Changing a minibinder against a tail fiber-like repeat protein

The surface this binder covers is a set of strands and a neighboring loop on a tail fiber-like repeat protein from Eubacteriales, shown here as what may be a single domain. The binder is a helical chain of 63 residues that meets it with its first and third helices.

Target sequence: MNQETIKVGDKTYNIANGSCSLHLSNGETATVAIIIGSNMINDIHKNLSENSTITKYTADGVEEWQRGDLVYTGEVKLKSDFPVRIEQKQTGTDDEGKPVYSNVEALEDVVIVEYRTPNIQDKIQSQAEEIKSLRATVDTLILSGLEG

Starting binder: SLSKEQARGFREIARKFGADLGEEQEEALDALEAGDEENPAAKRYSREEFAREFMRPLFRALQ

The two are predicted to dock like this:
């Protein structure tokens, strides 16, 4: 069973499926649950502190997005036995010989890490206002003939 | 598509962890458990799609 992942710096981390909200750009706090595995928590924290580019992949290994404009807050929450994916496990067969499946959660220890997101709509509005101001300045300069 | 048995299993996991499913997910599970093949909610999700979408309410309940 495959996990979603993020790459930060030279490290790729498995994450709890569905835990990543780092695609947000609405000025809110965003999080992701990193499966600790064989990593040390202090090494994860240091790597996130030192590397701003984050690349997110689907559980099938396909790049979803990449960004470098998130701000790591440094907050880290440890959670034990956290559900990171749902697996289907054959539990038997029915009277017709067909397999019977149950859903089983896979549990792992994770750290939930926190970022601040930019507000893209505020950026778009600010840039639109700057373009208007620049156009007004250029129009004034053209009209004046620049000869003072 | 999801089986009736899998629909029951997802509801049991949601109960175990206190996850609140959305109305569309609840409708799908209700239709599947009832065997209501004429209800379009019974075909709303593929097996893989539901497993992915289920993780969000589960994570929300546990974070």
């Amino acid at each position: 069973m495959n996990q979603e992942t993020i790459k930060v710096g030279d490290k790729t981390y498995n994450i709890a499926n569905g835990s990543c909200s780092l695609h947000l750009s609405n000025g809110e706090t965003a999080t992701v649950a990193i499966i600790i595995g064989s990593n040390m928590i202090n090494d994860i924290h240091k790597n996130l502190s030192e590397n701003s580019t984050i690349t997110k992949y689907t559980a099938d290994g396909v790049e979803e997005w990449q960004r470098g404009d998130l701000v790591y807050t440094g907050e880290v929450k440890l959670k034990s036995d956290f559900p990171v994916r749902i697996e289907q496990k054959q539990t038997g067969t029915d009277d017709e010989g067909k397999p019977v499946y149950s859903n089983v959660e896979a549990l792992e220890d994770v750290v939930i890490v926190e970022y601040r997101t930019p507000n893209i709509q505020d950026k778009i509005q600010s840039q639109a206002e700057e373009i208007k101001s620049l156009r007004a300045t250029v129009d004034t300069l053209i009209l004046s003939g620049l000869e003072g | 598509s999801l089986s009736k048995e899998q629909a029951r299993g997802f509801r049991e996991i949601a109960r175990k962890f206190g996850a609140d499913l959305g109305e569309e997910q609840e409708e799908a599970l209700d239709a599947l458990e009832a065997g209501d093949e004429e209800n379009p909610a019974a075909k709303r999700y593929s097996r893989e799609e539901f497993a992915r979408e289920f993780m969000r309410p589960l994570f929300r309940a546990l974070q």

At the start, helix 1 lies against target I86, N103 and E105, while helix 3 covers target F82 through I86 and reaches N17, S19, A33 and Q88. All structures and outcomes here come from a prediction model, and none is measured in an assay. Each design is built on the best one so far, called the reference, and compared with it. Changes always refer to binder residues.

1. The first design combines L58->F and L62->M in helix 3, where L58 rests on target P83 and L62 on target F82 and P83. The pair is expected to hurt, and the starting binder remains the reference. The model cannot place this design with confidence. A bulkier ring may crowd P83, but either change could be responsible.

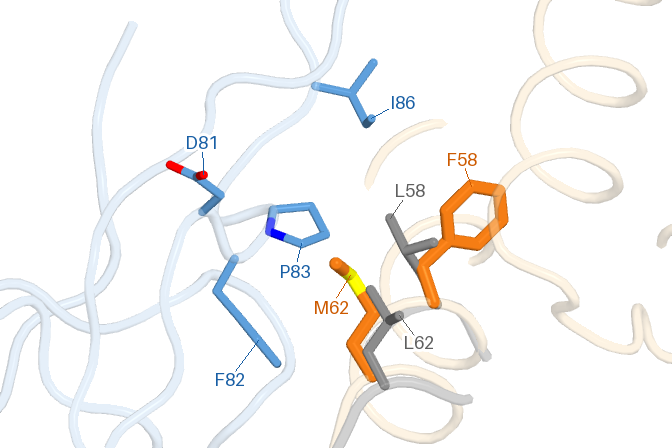
L58->F and L62->M overlaid on the earlier pose near target D81, F82, P83 and I86, with old side chains gray, new ones orange and target residues blue. Throughout, dashed lines are the polar contacts of just the one model drawn; some don't hold up in repeat predictions, and the text doesn't count them.

2. A51->E lengthens a helix 3 residue that has no consistent contact with the target. By the model, this design is more likely to bind, and it becomes the reference. E51 lies against target I86 and hydrogen-bonds to its backbone. Binder I13 also gains packing on target I86 and V104, and binder R47 a hydrogen bond to target N103. Glutamate probably reaches a strand that alanine is too short to touch.

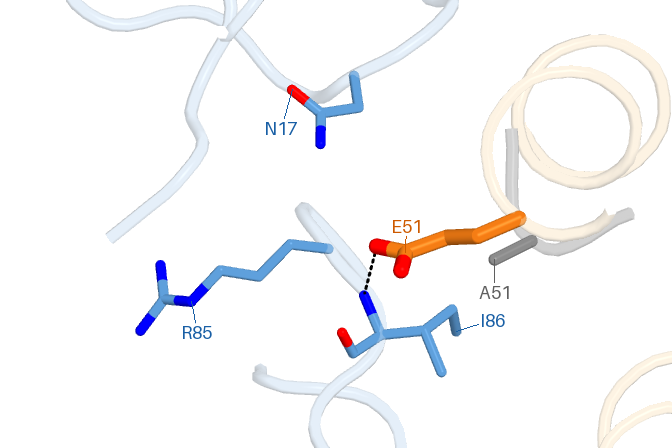
A51->E with target N17, R85 and I86.

3. E51->D shortens the glutamate that packs on target I86 and bonds to its backbone. The change is expected to hurt badly, so E51 stays. No reliable binding pose emerges. Aspartate has the same charge with one less methylene, which suggests that reach matters here.

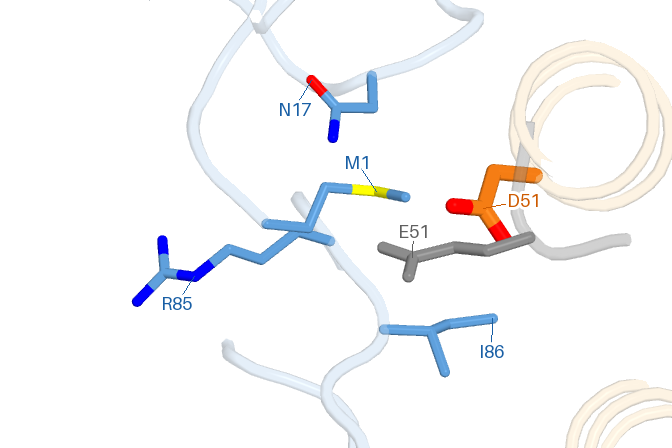
E51->D with target M1, N17, R85 and I86.

4. M55->K alters a helix 3 residue nestled against target N17, V84, R85 and I86. The model finds this design far less likely to bind, and M55 is retained. The binder's position becomes uncertain. Lysine is about as long as methionine, but its charge is probably costly to bury, especially beside the positive R85 of the target.

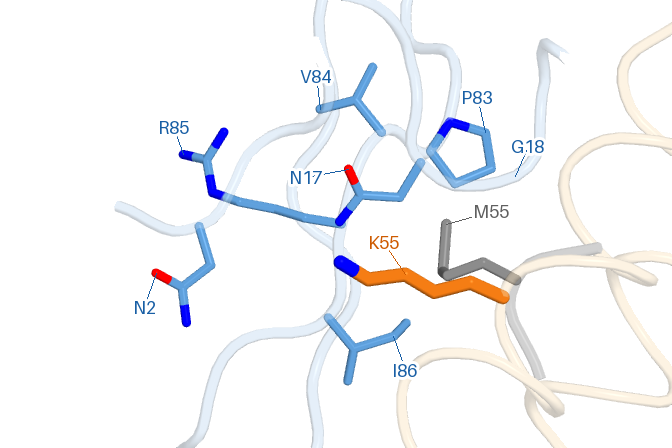
M55->K overlaid on the earlier pose, with target N17, V84, R85 and I86.

5. G9->E adds a side chain in helix 1, where glycine only grazes target S102 and N103. This is expected to help, and E9 joins the reference. It packs against and hydrogen-bonds to both residues, including the N103 backbone. Binder R47 gains a bond to the target I86 backbone, while binder Q6 and I13 lose interactions with N103. Glutamate plausibly suits these polar partners and may also stabilize the helix better than glycine.

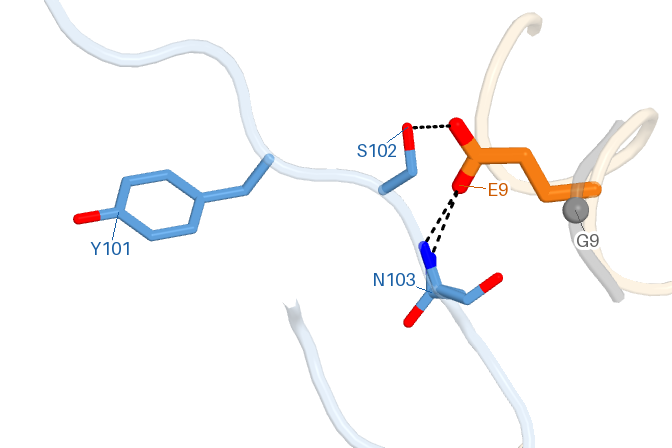
G9->E with target Y101, S102 and N103.

6. R47->I and F59->V come together in helix 3. R47 hydrogen-bonds to target N103 and the I86 backbone and packs on Q88, while F59 covers target S19, A33, F82 and I112. The predicted chance of binding is about the same, so the reference stands. I47 makes no lasting contact, V59 keeps only S19 and F82, and binder E51 loses its backbone bond while picking up target M1. The lost contacts seem dispensable, although one change could be offsetting the other.

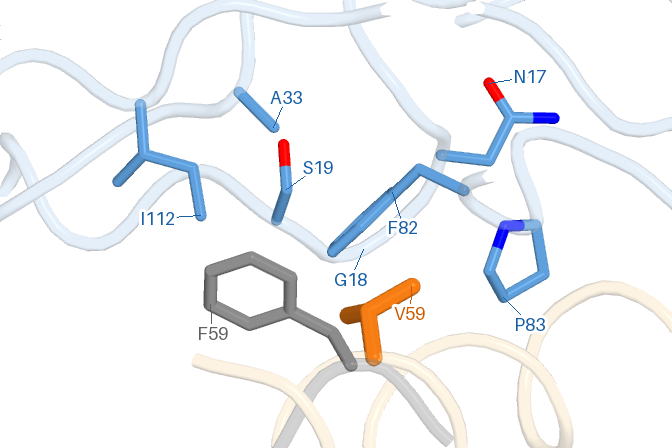
F59->V with target S19, A33, F82 and I112.

7. K16->Q is paired with E51->D. In helix 1, K16 forms a salt bridge with target E105, and in helix 3, E51 holds target I86. Together the changes are expected to hurt greatly, and neither is kept. The model offers no trustworthy pose. Since D51 alone was very damaging in design 3, this result says little about the salt bridge.

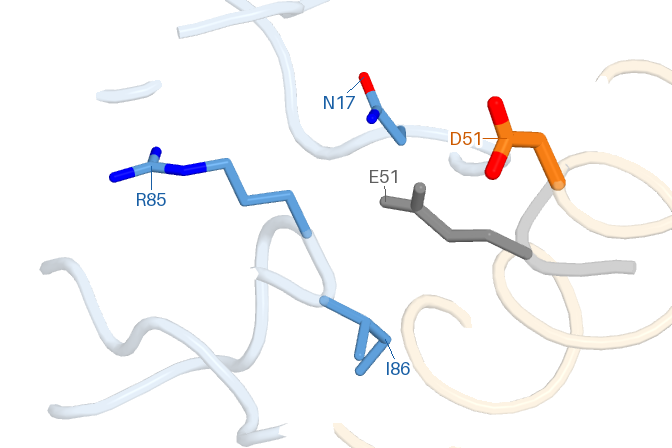
E51->D overlaid on the earlier pose, with target N17, R85 and I86.

8. F54->Y adds a hydroxyl to a helix 3 ring that leans on target I86. Binding becomes much less likely, by the model, and phenylalanine stays. The complex cannot be confidently modelled. The hydroxyl may lack room or a hydrogen-bond partner in these greasy surroundings.

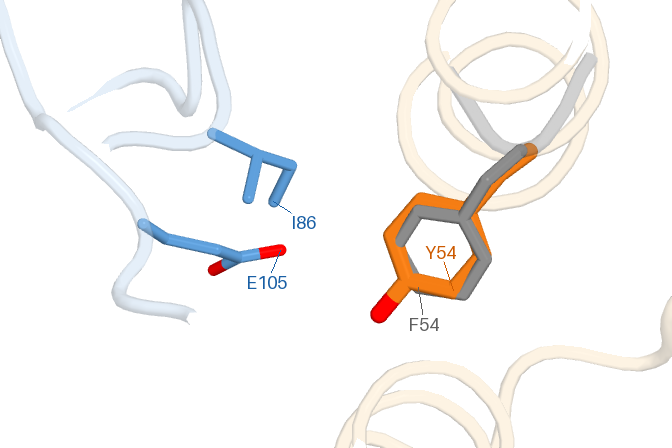
F54->Y with target I86 and E105.

9. P57->L replaces a helix 3 proline that makes no regular target contact. The model rates this design more likely to bind, making it the new reference. L57 also stays clear of the target. Binder K16 now packs on target E105 and binder F17 on L107, while binder I13 loses its packing on target I86 and both R47 and E51 lose their bonds to its backbone. The effect is presumably indirect: proline disrupts helical hydrogen bonding, so leucine may let the helix settle differently.

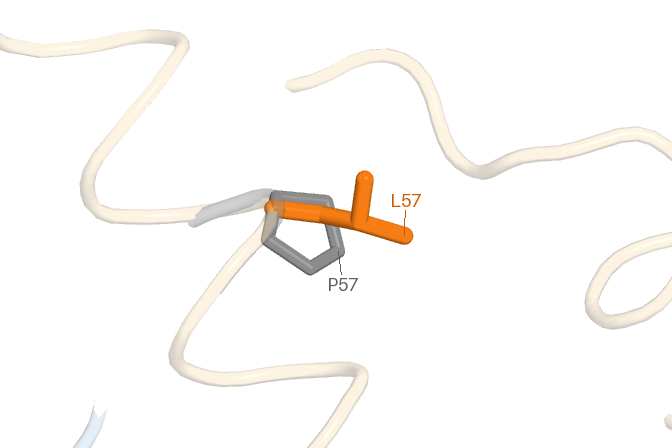
P57->L, with no target residue near enough to be drawn.

10. F10->R exchanges a helix 1 ring that sits on target I86 and N103. The change is expected to hurt severely and is dropped. R10 touches only I86, and binder F17, R47 and E51 lose contacts with target L107, N103 and I86, respectively. A flexible, charged side chain probably substitutes poorly for a flat hydrophobic one, unsettling both helices.

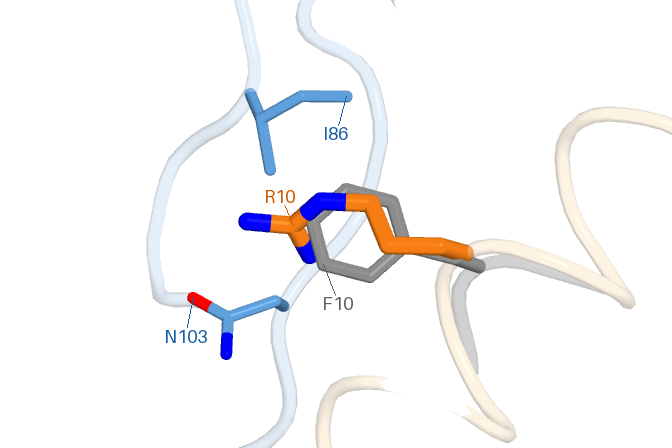
F10->R with target I86 and N103.

11. Q6->P falls early in helix 1, where glutamine now just brushes target N103. This design is less likely to bind, by the model, so Q6 remains. P6 also brushes N103. Binder S1 and S3 gain backbone hydrogen bonds to target Y101, and S1 to P99 as well, while binder K16 loses its packing on target E105. Proline may distort the start of the helix at a cost that the added bonds do not repay.

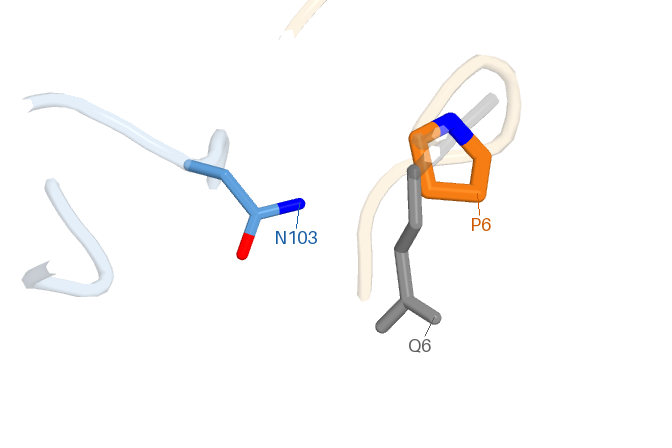
Q6->P with target N103.

12. E51->M removes the charge from a residue that, in this reference, simply packs on target I86. It is expected to hurt, leaving the reference unchanged. M51 packs on I86 too, so the contacts do not explain the difference. Length alone seems insufficient, and the acidic tip may also count.

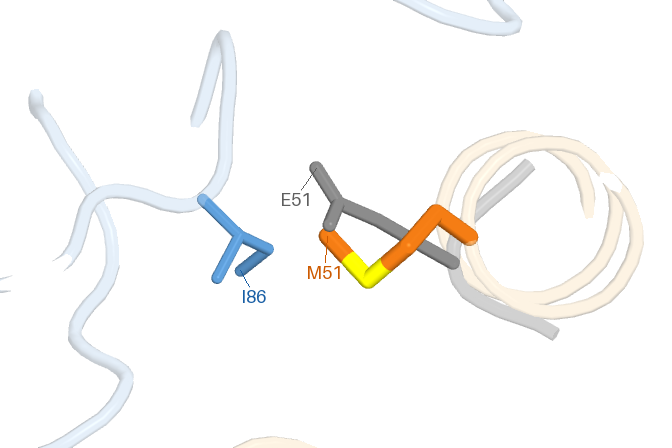
E51->M with target I86.

13. F59->R replaces the ring lying on target S19, F82 and I112. The model makes this design far less likely to bind, and F59 stays. No dependable pose is found. Valine was tolerated here alongside another change in design 6, so the likely trouble is a long, charged side chain on a largely hydrophobic patch.

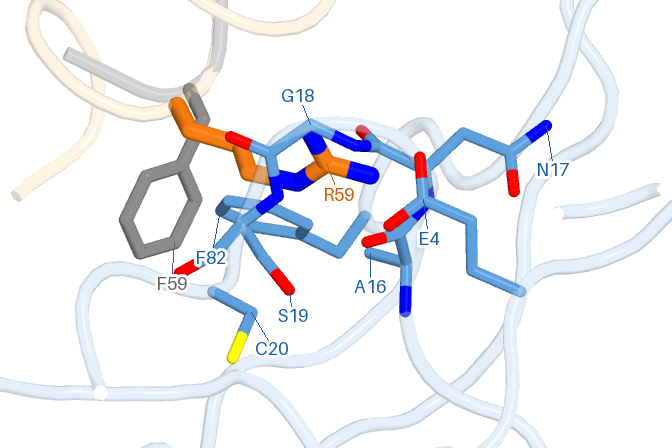
F59->R overlaid on the earlier pose, with target N17, G18, S19 and F82.

14. L58->Y enlarges the leucine resting on target P83. This is expected to hurt a great deal and is not carried forward. The model is unsure where the binder sits. Together with design 1, which included phenylalanine here, the result suggests too little room for an aromatic ring.

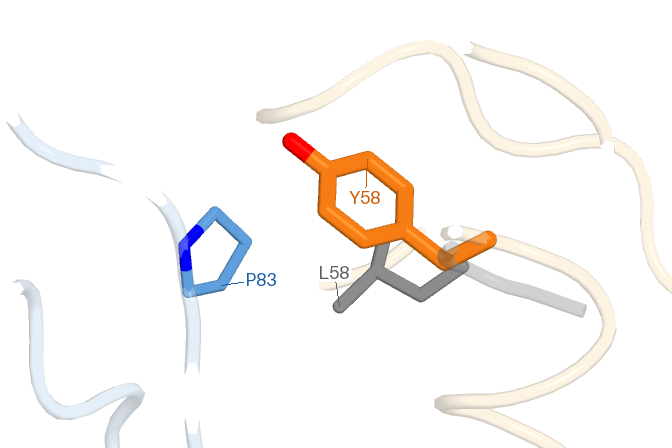
L58->Y with target P83.

15. E51->D is now made in the current reference, where E51 packs on target I86 without bonding to its backbone. By the model, binding is less likely, though the drop is smaller than in design 3, and E51 is kept. D51 scarcely reaches I86. Binder F54 picks up packing there, while binder F17 loses target L107. Aspartate again appears too short, even with no hydrogen bond at stake.

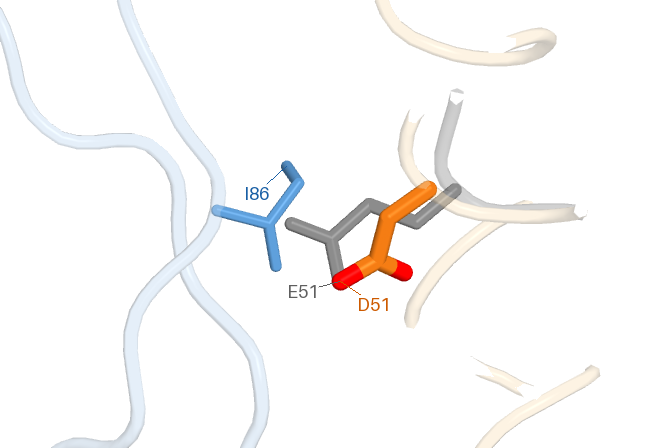
E51->D with target I86.

16. L58->A trims the side chain that meets target P83. The change is expected to hurt, so leucine remains. A58 has no stable target contact, and binder K16 loses its packing on target E105. With both larger and smaller residues faring worse, leucine appears to match the space available.

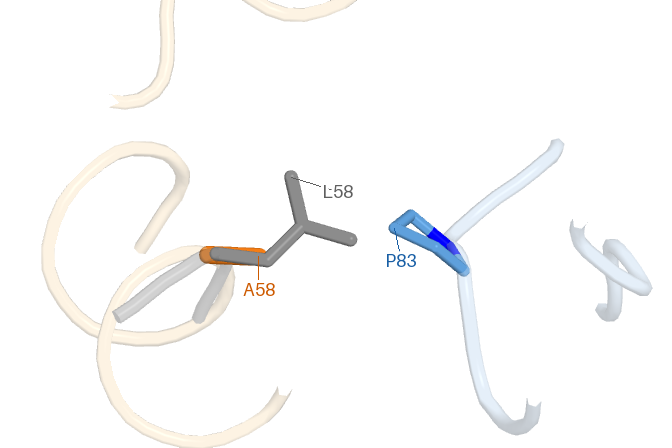
L58->A with target P83.

17. K16->R comes with Q25->M. K16 packs on target E105 and forms a salt bridge with it, whereas Q25, in helix 2, has no steady hold on the target. This design is more likely to bind, by the model, and both changes enter the reference. R16 keeps the salt bridge without the packing, M25 remains off the interface, and the backbone of binder L62 gains a hydrogen bond to target K79. Arginine may pair better with the carboxylate, or methionine may steady the fold, but the two effects cannot be separated.

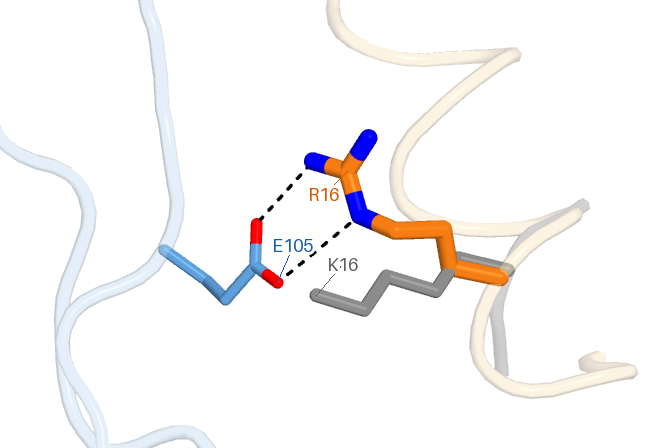
K16->R with target E105.

18. L62->A and Q63->E alter the binder's C-terminal end. L62 packs on target F82 and P83 and bonds through its backbone to K79, while Q63 hydrogen-bonds to target T31. The pair is expected to make little difference and is not adopted. A62 still touches F82 and P83, and E63 takes over the backbone bond to K79 but lets go of T31. Binder F59 gains target G18, and binder F17 loses L107. This end seems able to rearrange at little cost.

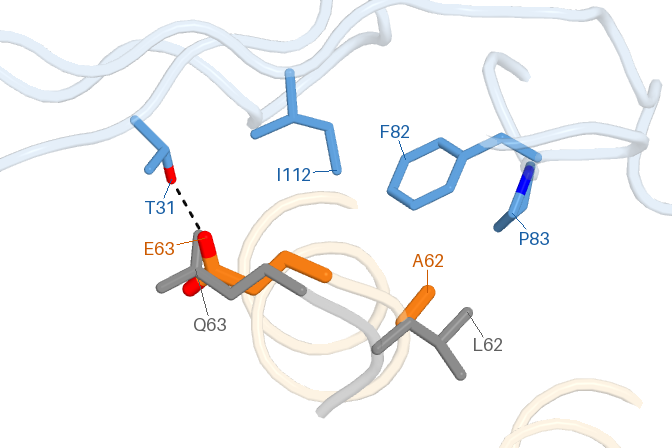
L62->A and Q63->E with target T31, F82, P83 and I112.

19. I13->L swaps one isomer for another in helix 1, where I13 packs on target V104 and E105. The model finds the result less likely to bind, and I13 stays. L13 keeps E105 but loses V104. Isoleucine branches closer to the backbone, which probably fits this spot better.

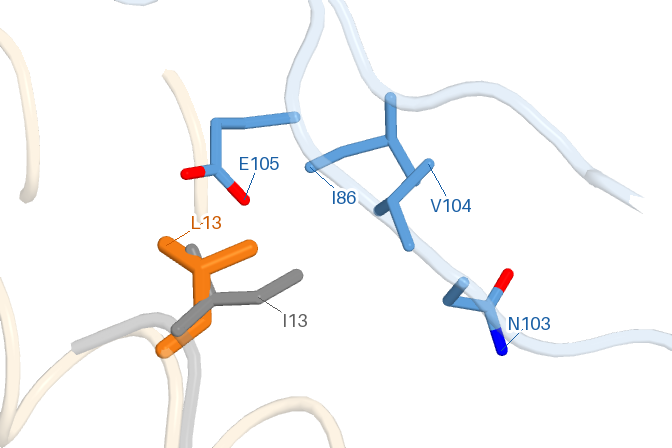
I13->L with target I86, N103, V104 and E105.

The best design overall is design 17, which carries G9->E, K16->R, Q25->M, A51->E and P57->L. Its interface is predicted with confidence, and by the model it is far more likely to bind than the starting binder.

Final binder: SLSKEQAREFREIARRFGADLGEEMEEALDALEAGDEENPAAKRYSREEFEREFMRLLFRALQ

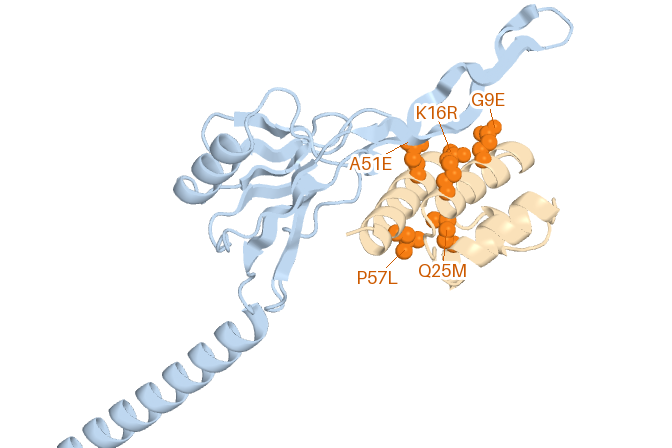
The whole final complex, with the target pale blue, the binder pale orange and side chains that differ from the start as orange spheres.

Against this target, the predictions favor a hydrophobic center with well-fitted side chains. Binder F10 covers target I86 and N103, I13 meets V104, F17 lies over P83, E105 and L107, M55 spans V84 to I86, L58 rests on P83, and F59 covers F82 and its neighbors. Around that center they favor long polar residues: glutamate at binder position 9 for target S102 and N103, and glutamate at 51 beside I86. A positive residue at 16 pairs with target E105, although its contribution is never tested alone. Within helix 3, leucine is preferred to proline at 57.

The predictions disfavor positive charge at binder positions 10, 55 and 59, tyrosine at 54, tyrosine or alanine at 58, aspartate or methionine at 51, leucine at 13 and proline at 6. Positions 47, 62 and 63 appear more forgiving, as does a smaller hydrophobic residue at 59, though that evidence comes only from paired changes.